Engineer: The target is an HxlR family transcriptional regulator from Bacteroidota, with this sequence: MLNGYRLIQNKFMEEIKENQTDNKAFTEECHKVLMAVSDALYAIGGKWKLMIIIAMARGNKRFTEIQRQVTGISARVLSSELKELEMNGFIIKKVENGYPVTIEYELLPYSHTLEEVVGAMTKWGMQHREKIKSEQSSGKLKNDKKPNN

The starting design is an 89-residue minibinder: SPLKRPDLRMLRKVIRIARLIREETSNPEHIYTLDRIYNKAQSLYNEVKARKAAEDGDDEPSEEDKIANAQTAASIMFLLAQILTALSQ

Predicted starting complex, target first:
């Protein structure tokens, strides 16, 4: 009943209001979280940046090698992403003016700070895939039933 | 001390709220969700309490402490959101 929902919501609001100093301190801490996540997304957000870092961590240094490992990325997008990663201090483009000229991209030491981020995303991604797989198996079992009406 | 830790006080609020709502609902999905919230909040409370061992009240927190405090706030934020989601159903 709507009255039961309102009673529960009122109790929730009463608990939140109990100590205004605690609410301010918590709100300030939440703002720091939002700012920190925003900074992270600015530096390494998007579809490609972490996948490029992973490809390079596996030893791919040439543009075409990296492009091959990051399935689906166009050369134009890869060029732009590498420039941004260099601007943020994760990689460096090395141009050797020998004969012939060689171009390689290398991870800088700052990229090692991404290890825990990649680890957390990997864990979450694997758990998410299992959730989707379980839902598809249940739906697949329902869809595999003989046709009716 | 717990009295000087707003994160511990907020976790106590989450624990109390989850229990109060749990006792008033008969919706099985709410019951499942609130039991998970309660268990997560209690586990996090114990972890934070154990981690803070020799914190002196007026000292500036270390960089590790600042990060841990932000991570705790993020966890509390999601626990509160889960409670609000349960209330909207």

Where does it sit on the target?

Analyst: Its helices 1 and 3 lie against a mostly helical stretch near the target's N-terminus, where hydrophobic Ile8, Phe12, Phe26 and Val33 are interspersed with charged residues. Every structure and outcome here is a computed prediction, with nothing measured in a lab.

Engineer: What does p.Ala74His do in binder helix 3?

Analyst: It ranks worse than the parent, our best design so far. Alanine rests against target Val33, and with histidine the complex cannot be modelled confidently. The ring may need more room than is available.

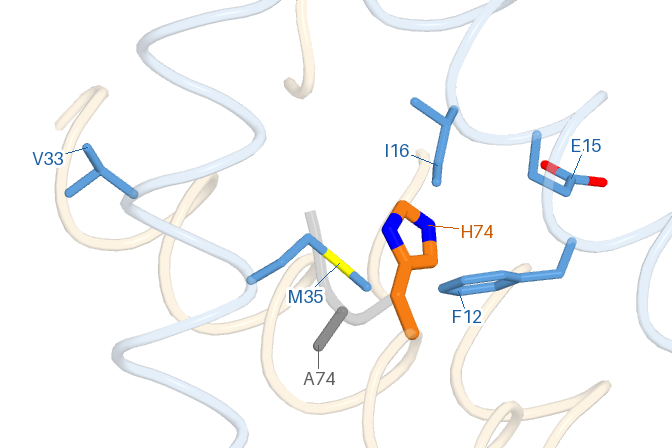
The p.Ala74His site, with the old side chain gray, the new one orange, and target residues including Val33 and Met35 blue. Dashes in these pictures mark polar contacts in a single prediction; the text counts only contacts that most of the models share.

Engineer: And p.Lys13Glu, in helix 1?

Analyst: That is predicted to be harmful. Lysine only skims a target patch containing Glu15, Glu18 and Asp22, yet glutamate leaves the binder's placement uncertain. Repulsion between negative charges is a likely cause.

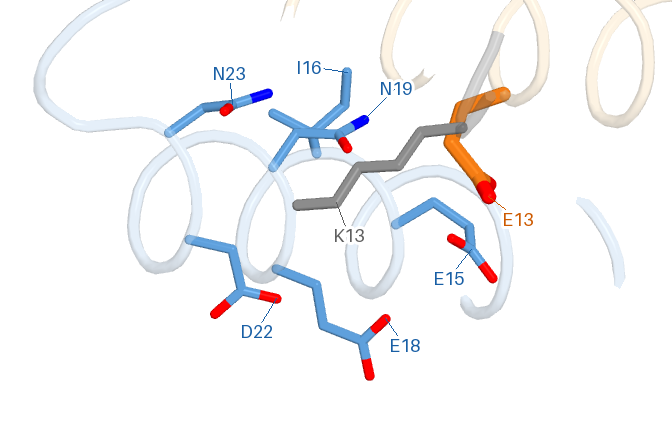
Mutation p.Lys13Glu with target residues including Glu15, Glu18 and Asp22.

Engineer: How does p.Ile83Phe fare in helix 3?

Analyst: This variant is a poorer predicted binder. Isoleucine meets target Phe12, while phenylalanine yields no reliable arrangement. Both are hydrophobic, so size or shape is probably the difficulty.

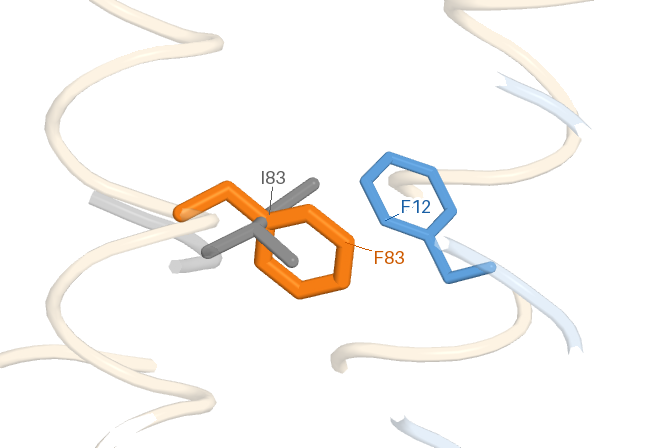
Mutation p.Ile83Phe with target Phe12.

Engineer: What about p.Ala73Tyr, earlier in that helix?

Analyst: It ranks worse. Alanine lies against target Glu29, and the tyrosine variant has no dependable docking, perhaps because the ring crowds closely spaced helices.

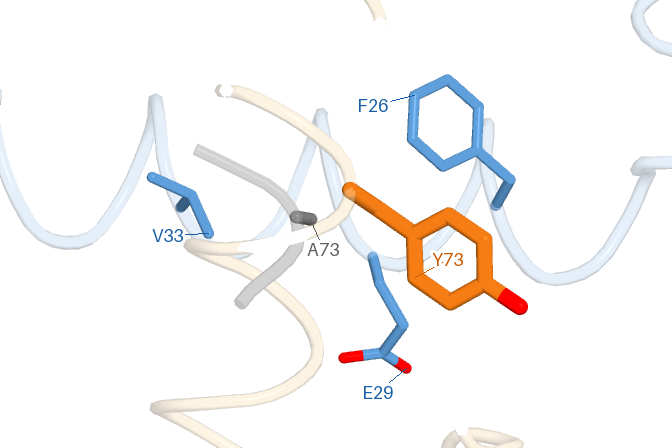
Mutation p.Ala73Tyr with target Phe26, Glu29 and Val33.

Engineer: And p.Ala73Glu at the same position?

Analyst: It too is predicted to be harmful, and the binding mode is unresolved. Glutamate could repel target Glu29, but added bulk would account for both results here.

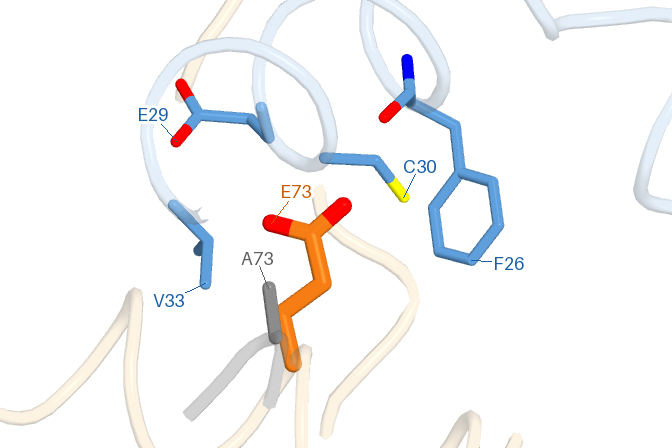
Mutation p.Ala73Glu with target Phe26, Glu29, Cys30 and Val33.

Engineer: What happens a turn earlier, with p.Ala70Met?

Analyst: It ranks about the same, so the parent stays. Alanine grazes target Glu29 and Val33, whereas methionine reaches target Lys32. Elsewhere, binder Lys13 gains a hydrogen bond to the backbone of target Glu18, and binder Leu87 leaves target Ile8. These shifts may cancel out.

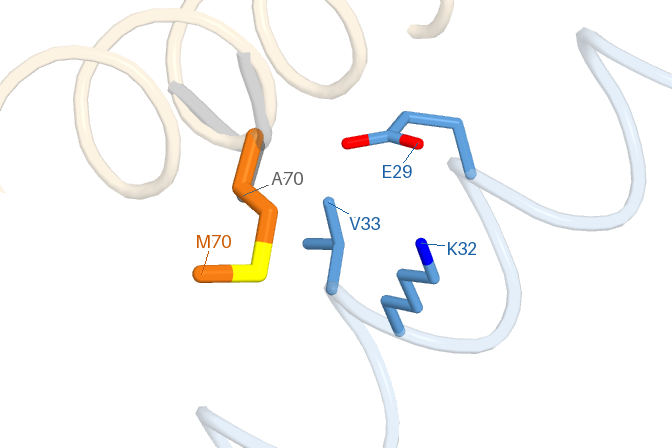
Mutation p.Ala70Met with target Glu29, Lys32 and Val33.

Engineer: How about p.Ile17Tyr, in helix 1?

Analyst: This is a better predicted binder and becomes the parent. Tyrosine keeps isoleucine's contacts with target Phe12 and Glu15, extends to target Ile8 and Lys11, and hydrogen-bonds to Glu15. A broad ring with a polar tip seems to suit this mixed surface. Binder Ile21 and the backbone of binder Ala86 also engage target Tyr5, although binder Arg16 loses its salt bridge to target Glu18 and binder Leu87 loses target Ile8.

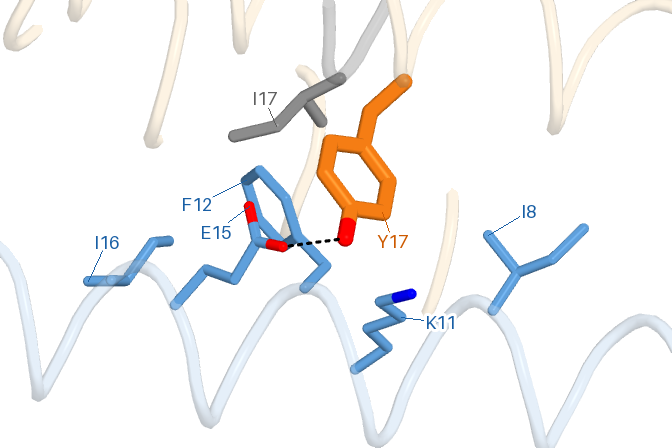
Mutation p.Ile17Tyr with target residues including Ile8, Lys11, Phe12 and Glu15.

Engineer: What does p.Pro6Ser do, early in helix 1?

Analyst: It ranks worse than the new parent. Proline sits against target Ala25, which serine only brushes, so its nonpolar ring may matter. Binder Leu3 picks up target Glu29, while target Tyr5 trades contacts with binder Ala86 and Leu87 for a hydrogen bond to binder Thr25.

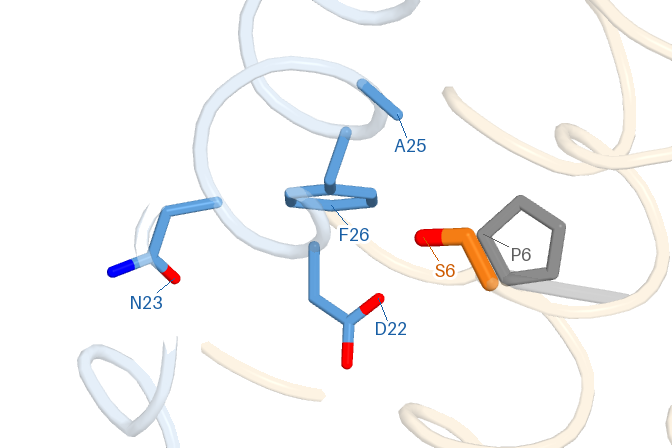
Mutation p.Pro6Ser with target Asp22, Asn23, Ala25 and Phe26.

Engineer: And p.Ala74Tyr, in helix 3?

Analyst: The result is a poorer predicted binder. Alanine's fit against target Val33 gives way to an uncertain complex, as with histidine, again suggesting limited space.

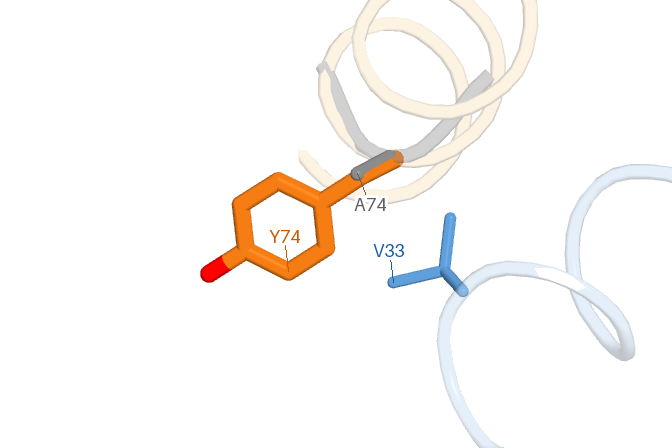
Mutation p.Ala74Tyr with target Val33.

Engineer: What is the effect of p.Met10Asp, in helix 1?

Analyst: It ranks far worse. Methionine lies on target Phe26, and no trustworthy placement emerges with aspartate. A short, charged side chain is presumably a poor cover for that aromatic ring.

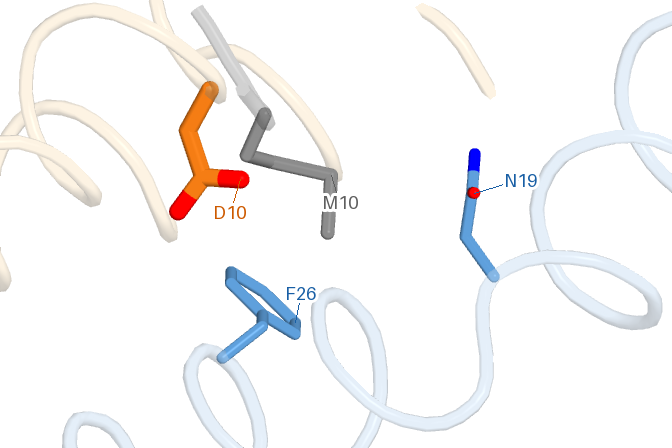
Mutation p.Met10Asp with target Asn19 and Phe26.

Engineer: And p.Met77Tyr, in helix 3?

Analyst: That is predicted to be very harmful. Methionine nestles against target Cys30 and Val33, whereas tyrosine leaves the docking in doubt. A rigid ring may not fit where a flexible chain does.

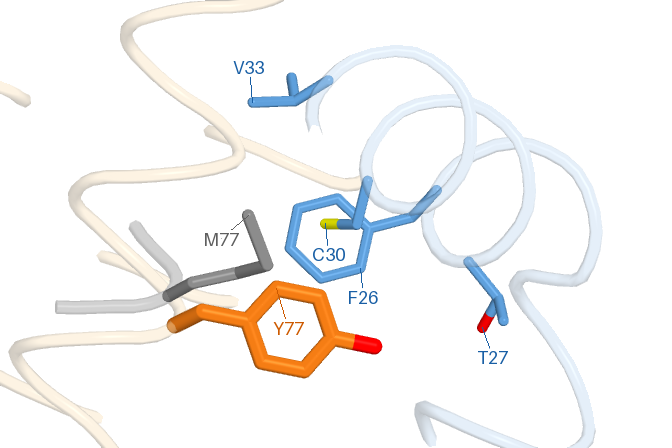
Mutation p.Met77Tyr with target Phe26, Thr27, Cys30 and Val33.

Engineer: How does p.Ala70Ile compare with the parent?

Analyst: It is a far poorer predicted binder, with no convincing arrangement on the target. Alanine's faint contacts with target Glu29 and Val33 do not explain so large a drop. Since the earlier parent tolerates methionine, the trouble may be isoleucine's branching next to the helical backbone.

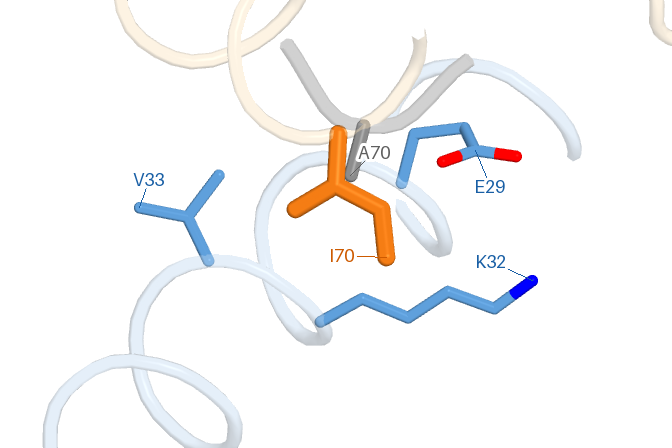
Mutation p.Ala70Ile with target Glu29, Lys32 and Val33.

Engineer: What about p.Ala86Ile, near the binder's C-terminus?

Analyst: It ranks far better and joins p.Ile17Tyr in the parent. Alanine offers target Tyr5 a backbone hydrogen bond, whereas isoleucine packs against it, plausibly securing this target loop with more hydrophobic surface. New hydrogen bonds link binder Thr25 to target Tyr5, and binder Lys13 to target Asn23 and the Glu15 backbone. Binder Tyr17 gives up its hydrogen bond to that glutamate.

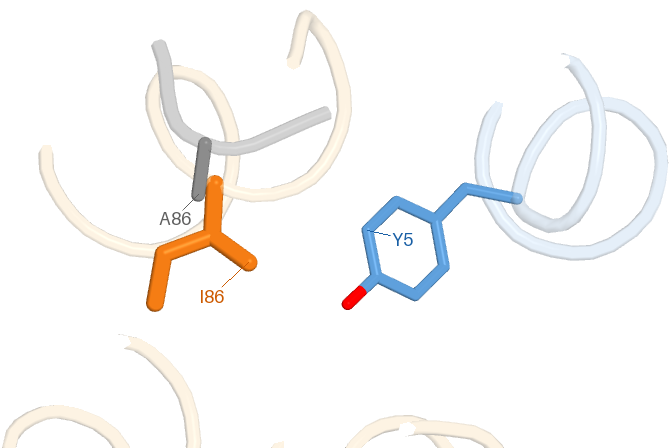
Mutation p.Ala86Ile with target Tyr5.

Engineer: What does p.Pro6Ser do in this parent?

Analyst: Again it is predicted to be harmful. Serine replaces proline's packing against target Ala25 and Phe26 with hydrogen bonds to the target backbone at Asp22 and Phe26. Binder Leu3, Tyr17 and Leu80 gain contacts, but binder Ala74 loses target Val33. The gains apparently cannot replace proline's packing or rigidity.

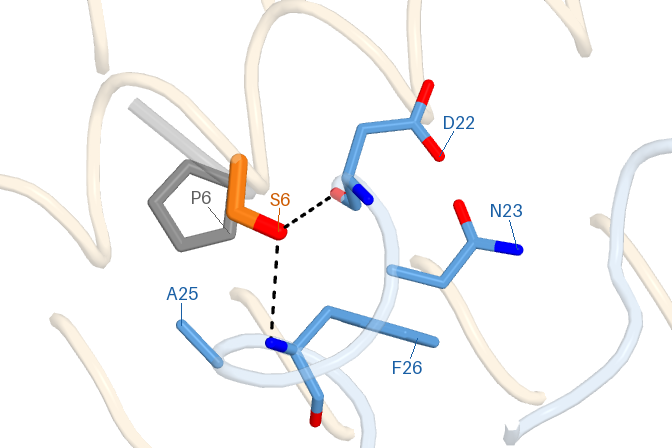
Mutation p.Pro6Ser with target Asp22, Asn23, Ala25 and Phe26.

Engineer: And p.Leu80Ile, in helix 3?

Analyst: It is predicted to be harmless but no improvement, so leucine stays. Isoleucine retains the contact with target Phe12 and adds target Ile16, while binder Lys13 settles against target Glu15. Either hydrophobic isomer seems to serve.

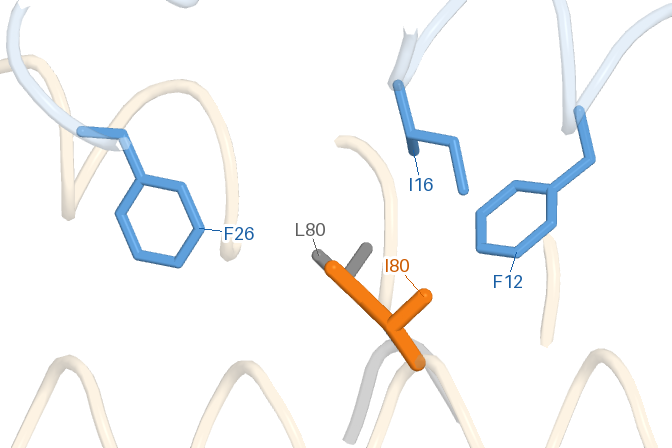
Mutation p.Leu80Ile with target Phe12, Ile16 and Phe26.

Engineer: How does p.Ser88Asn fare, at that helix's tip?

Analyst: It ranks about level with the parent and is not kept. Serine hardly reaches target Gln9, while asparagine hydrogen-bonds to it. Such a peripheral bond may add little because water competes for it.

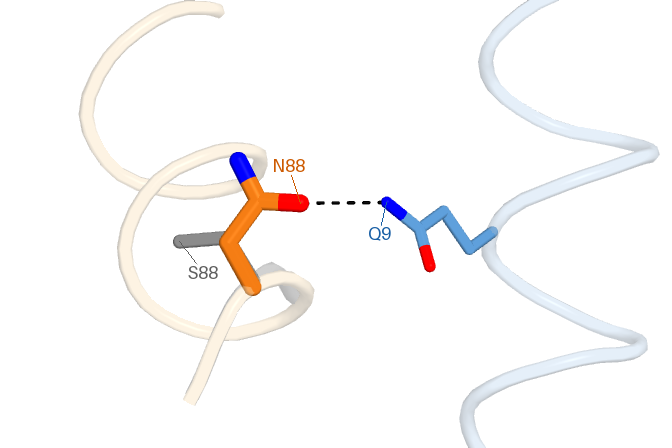
Mutation p.Ser88Asn with target Gln9.

Engineer: What about p.Ala74Leu?

Analyst: This variant ranks worse. Leucine touches target Val33 as alanine does, but binder Met10 loses contact with target Asn23. Together with histidine and tyrosine, it suggests that bulk is unwelcome here, even when hydrophobic.

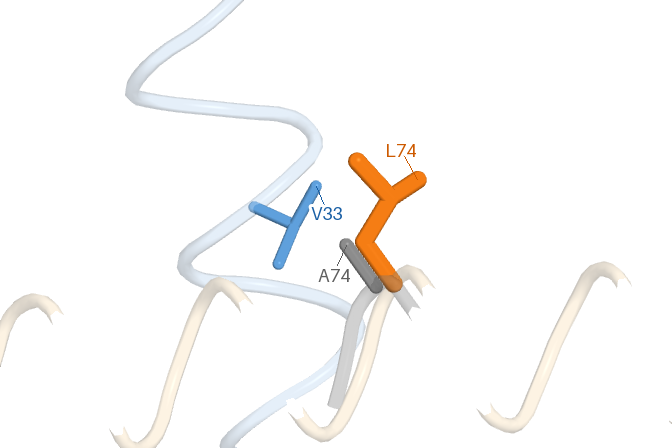
Mutation p.Ala74Leu with target Val33.

Engineer: And p.Asp7Leu, in helix 1?

Analyst: It is predicted to be helpful and is carried forward. Aspartate has no consistent target contact, and leucine only grazes target Phe26. That ring, however, gains binder Ala73 and Leu80 as partners while losing binder Pro6, and binder Leu3 meets target Glu29. The benefit may be indirect, from rearranged packing or one less negative charge near an acidic surface.

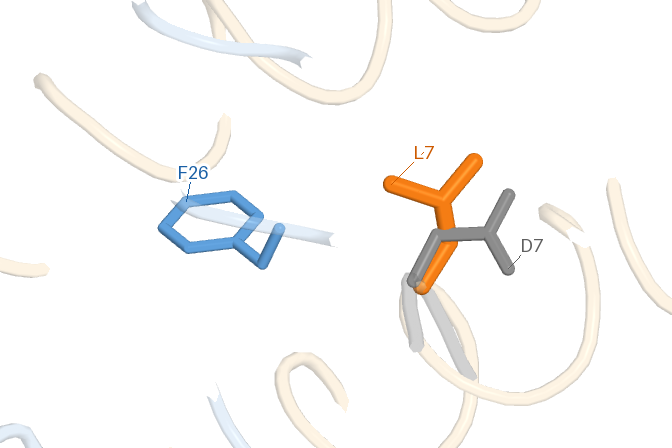
Mutation p.Asp7Leu with target Phe26.

Engineer: Which design is best overall?

Analyst: The variant p.Asp7Leu + p.Ile17Tyr + p.Ala86Ile ranks far better than the start and has a confidently predicted interface. Its sequence is: SPLKRPLLRMLRKVIRYARLIREETSNPEHIYTLDRIYNKAQSLYNEVKARKAAEDGDDEPSEEDKIANAQTAASIMFLLAQILTILSQ

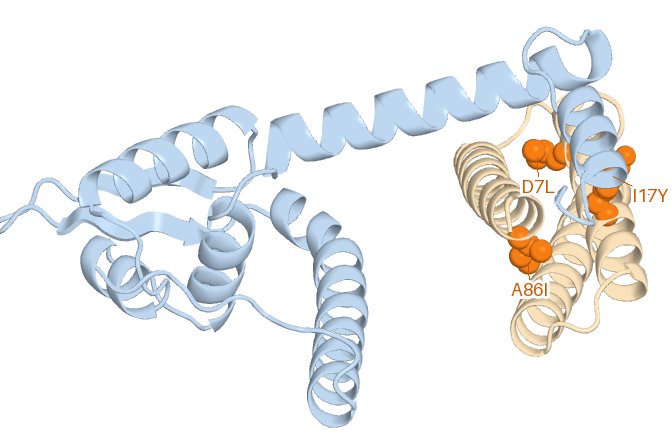
The whole final complex, target pale blue and binder pale orange, with the side chains of p.Asp7Leu + p.Ile17Tyr + p.Ala86Ile as orange spheres.

Engineer: So what does this target want from a binder?

Analyst: The predictions favor hydrophobic cover for its aromatic residues. Target Phe12 takes binder Tyr17 and the aliphatic Leu80, Ile83, Leu84 and Leu87, with isoleucine also acceptable at 80. Target Tyr5 takes binder Ile21, Ile86 and Leu87, plus hydrogen bonds from binder Thr25 and His30. Target Phe26 takes binder Met10, Ile76 and Leu80, with leucine preferred over aspartate nearby at 7.

Elsewhere on the binder, they favor proline at 6, flexible methionine at 77 against target Cys30 and Val33, and small alanines at 73 and 74. Positively charged binder Lys13 and Arg16 complement the acidic region around target Glu15. The binder changes to avoid are acidic residues at 10 or 13, bulk at 73 or 74, aromatic rings at 77 or 83, and branching near the backbone at 70.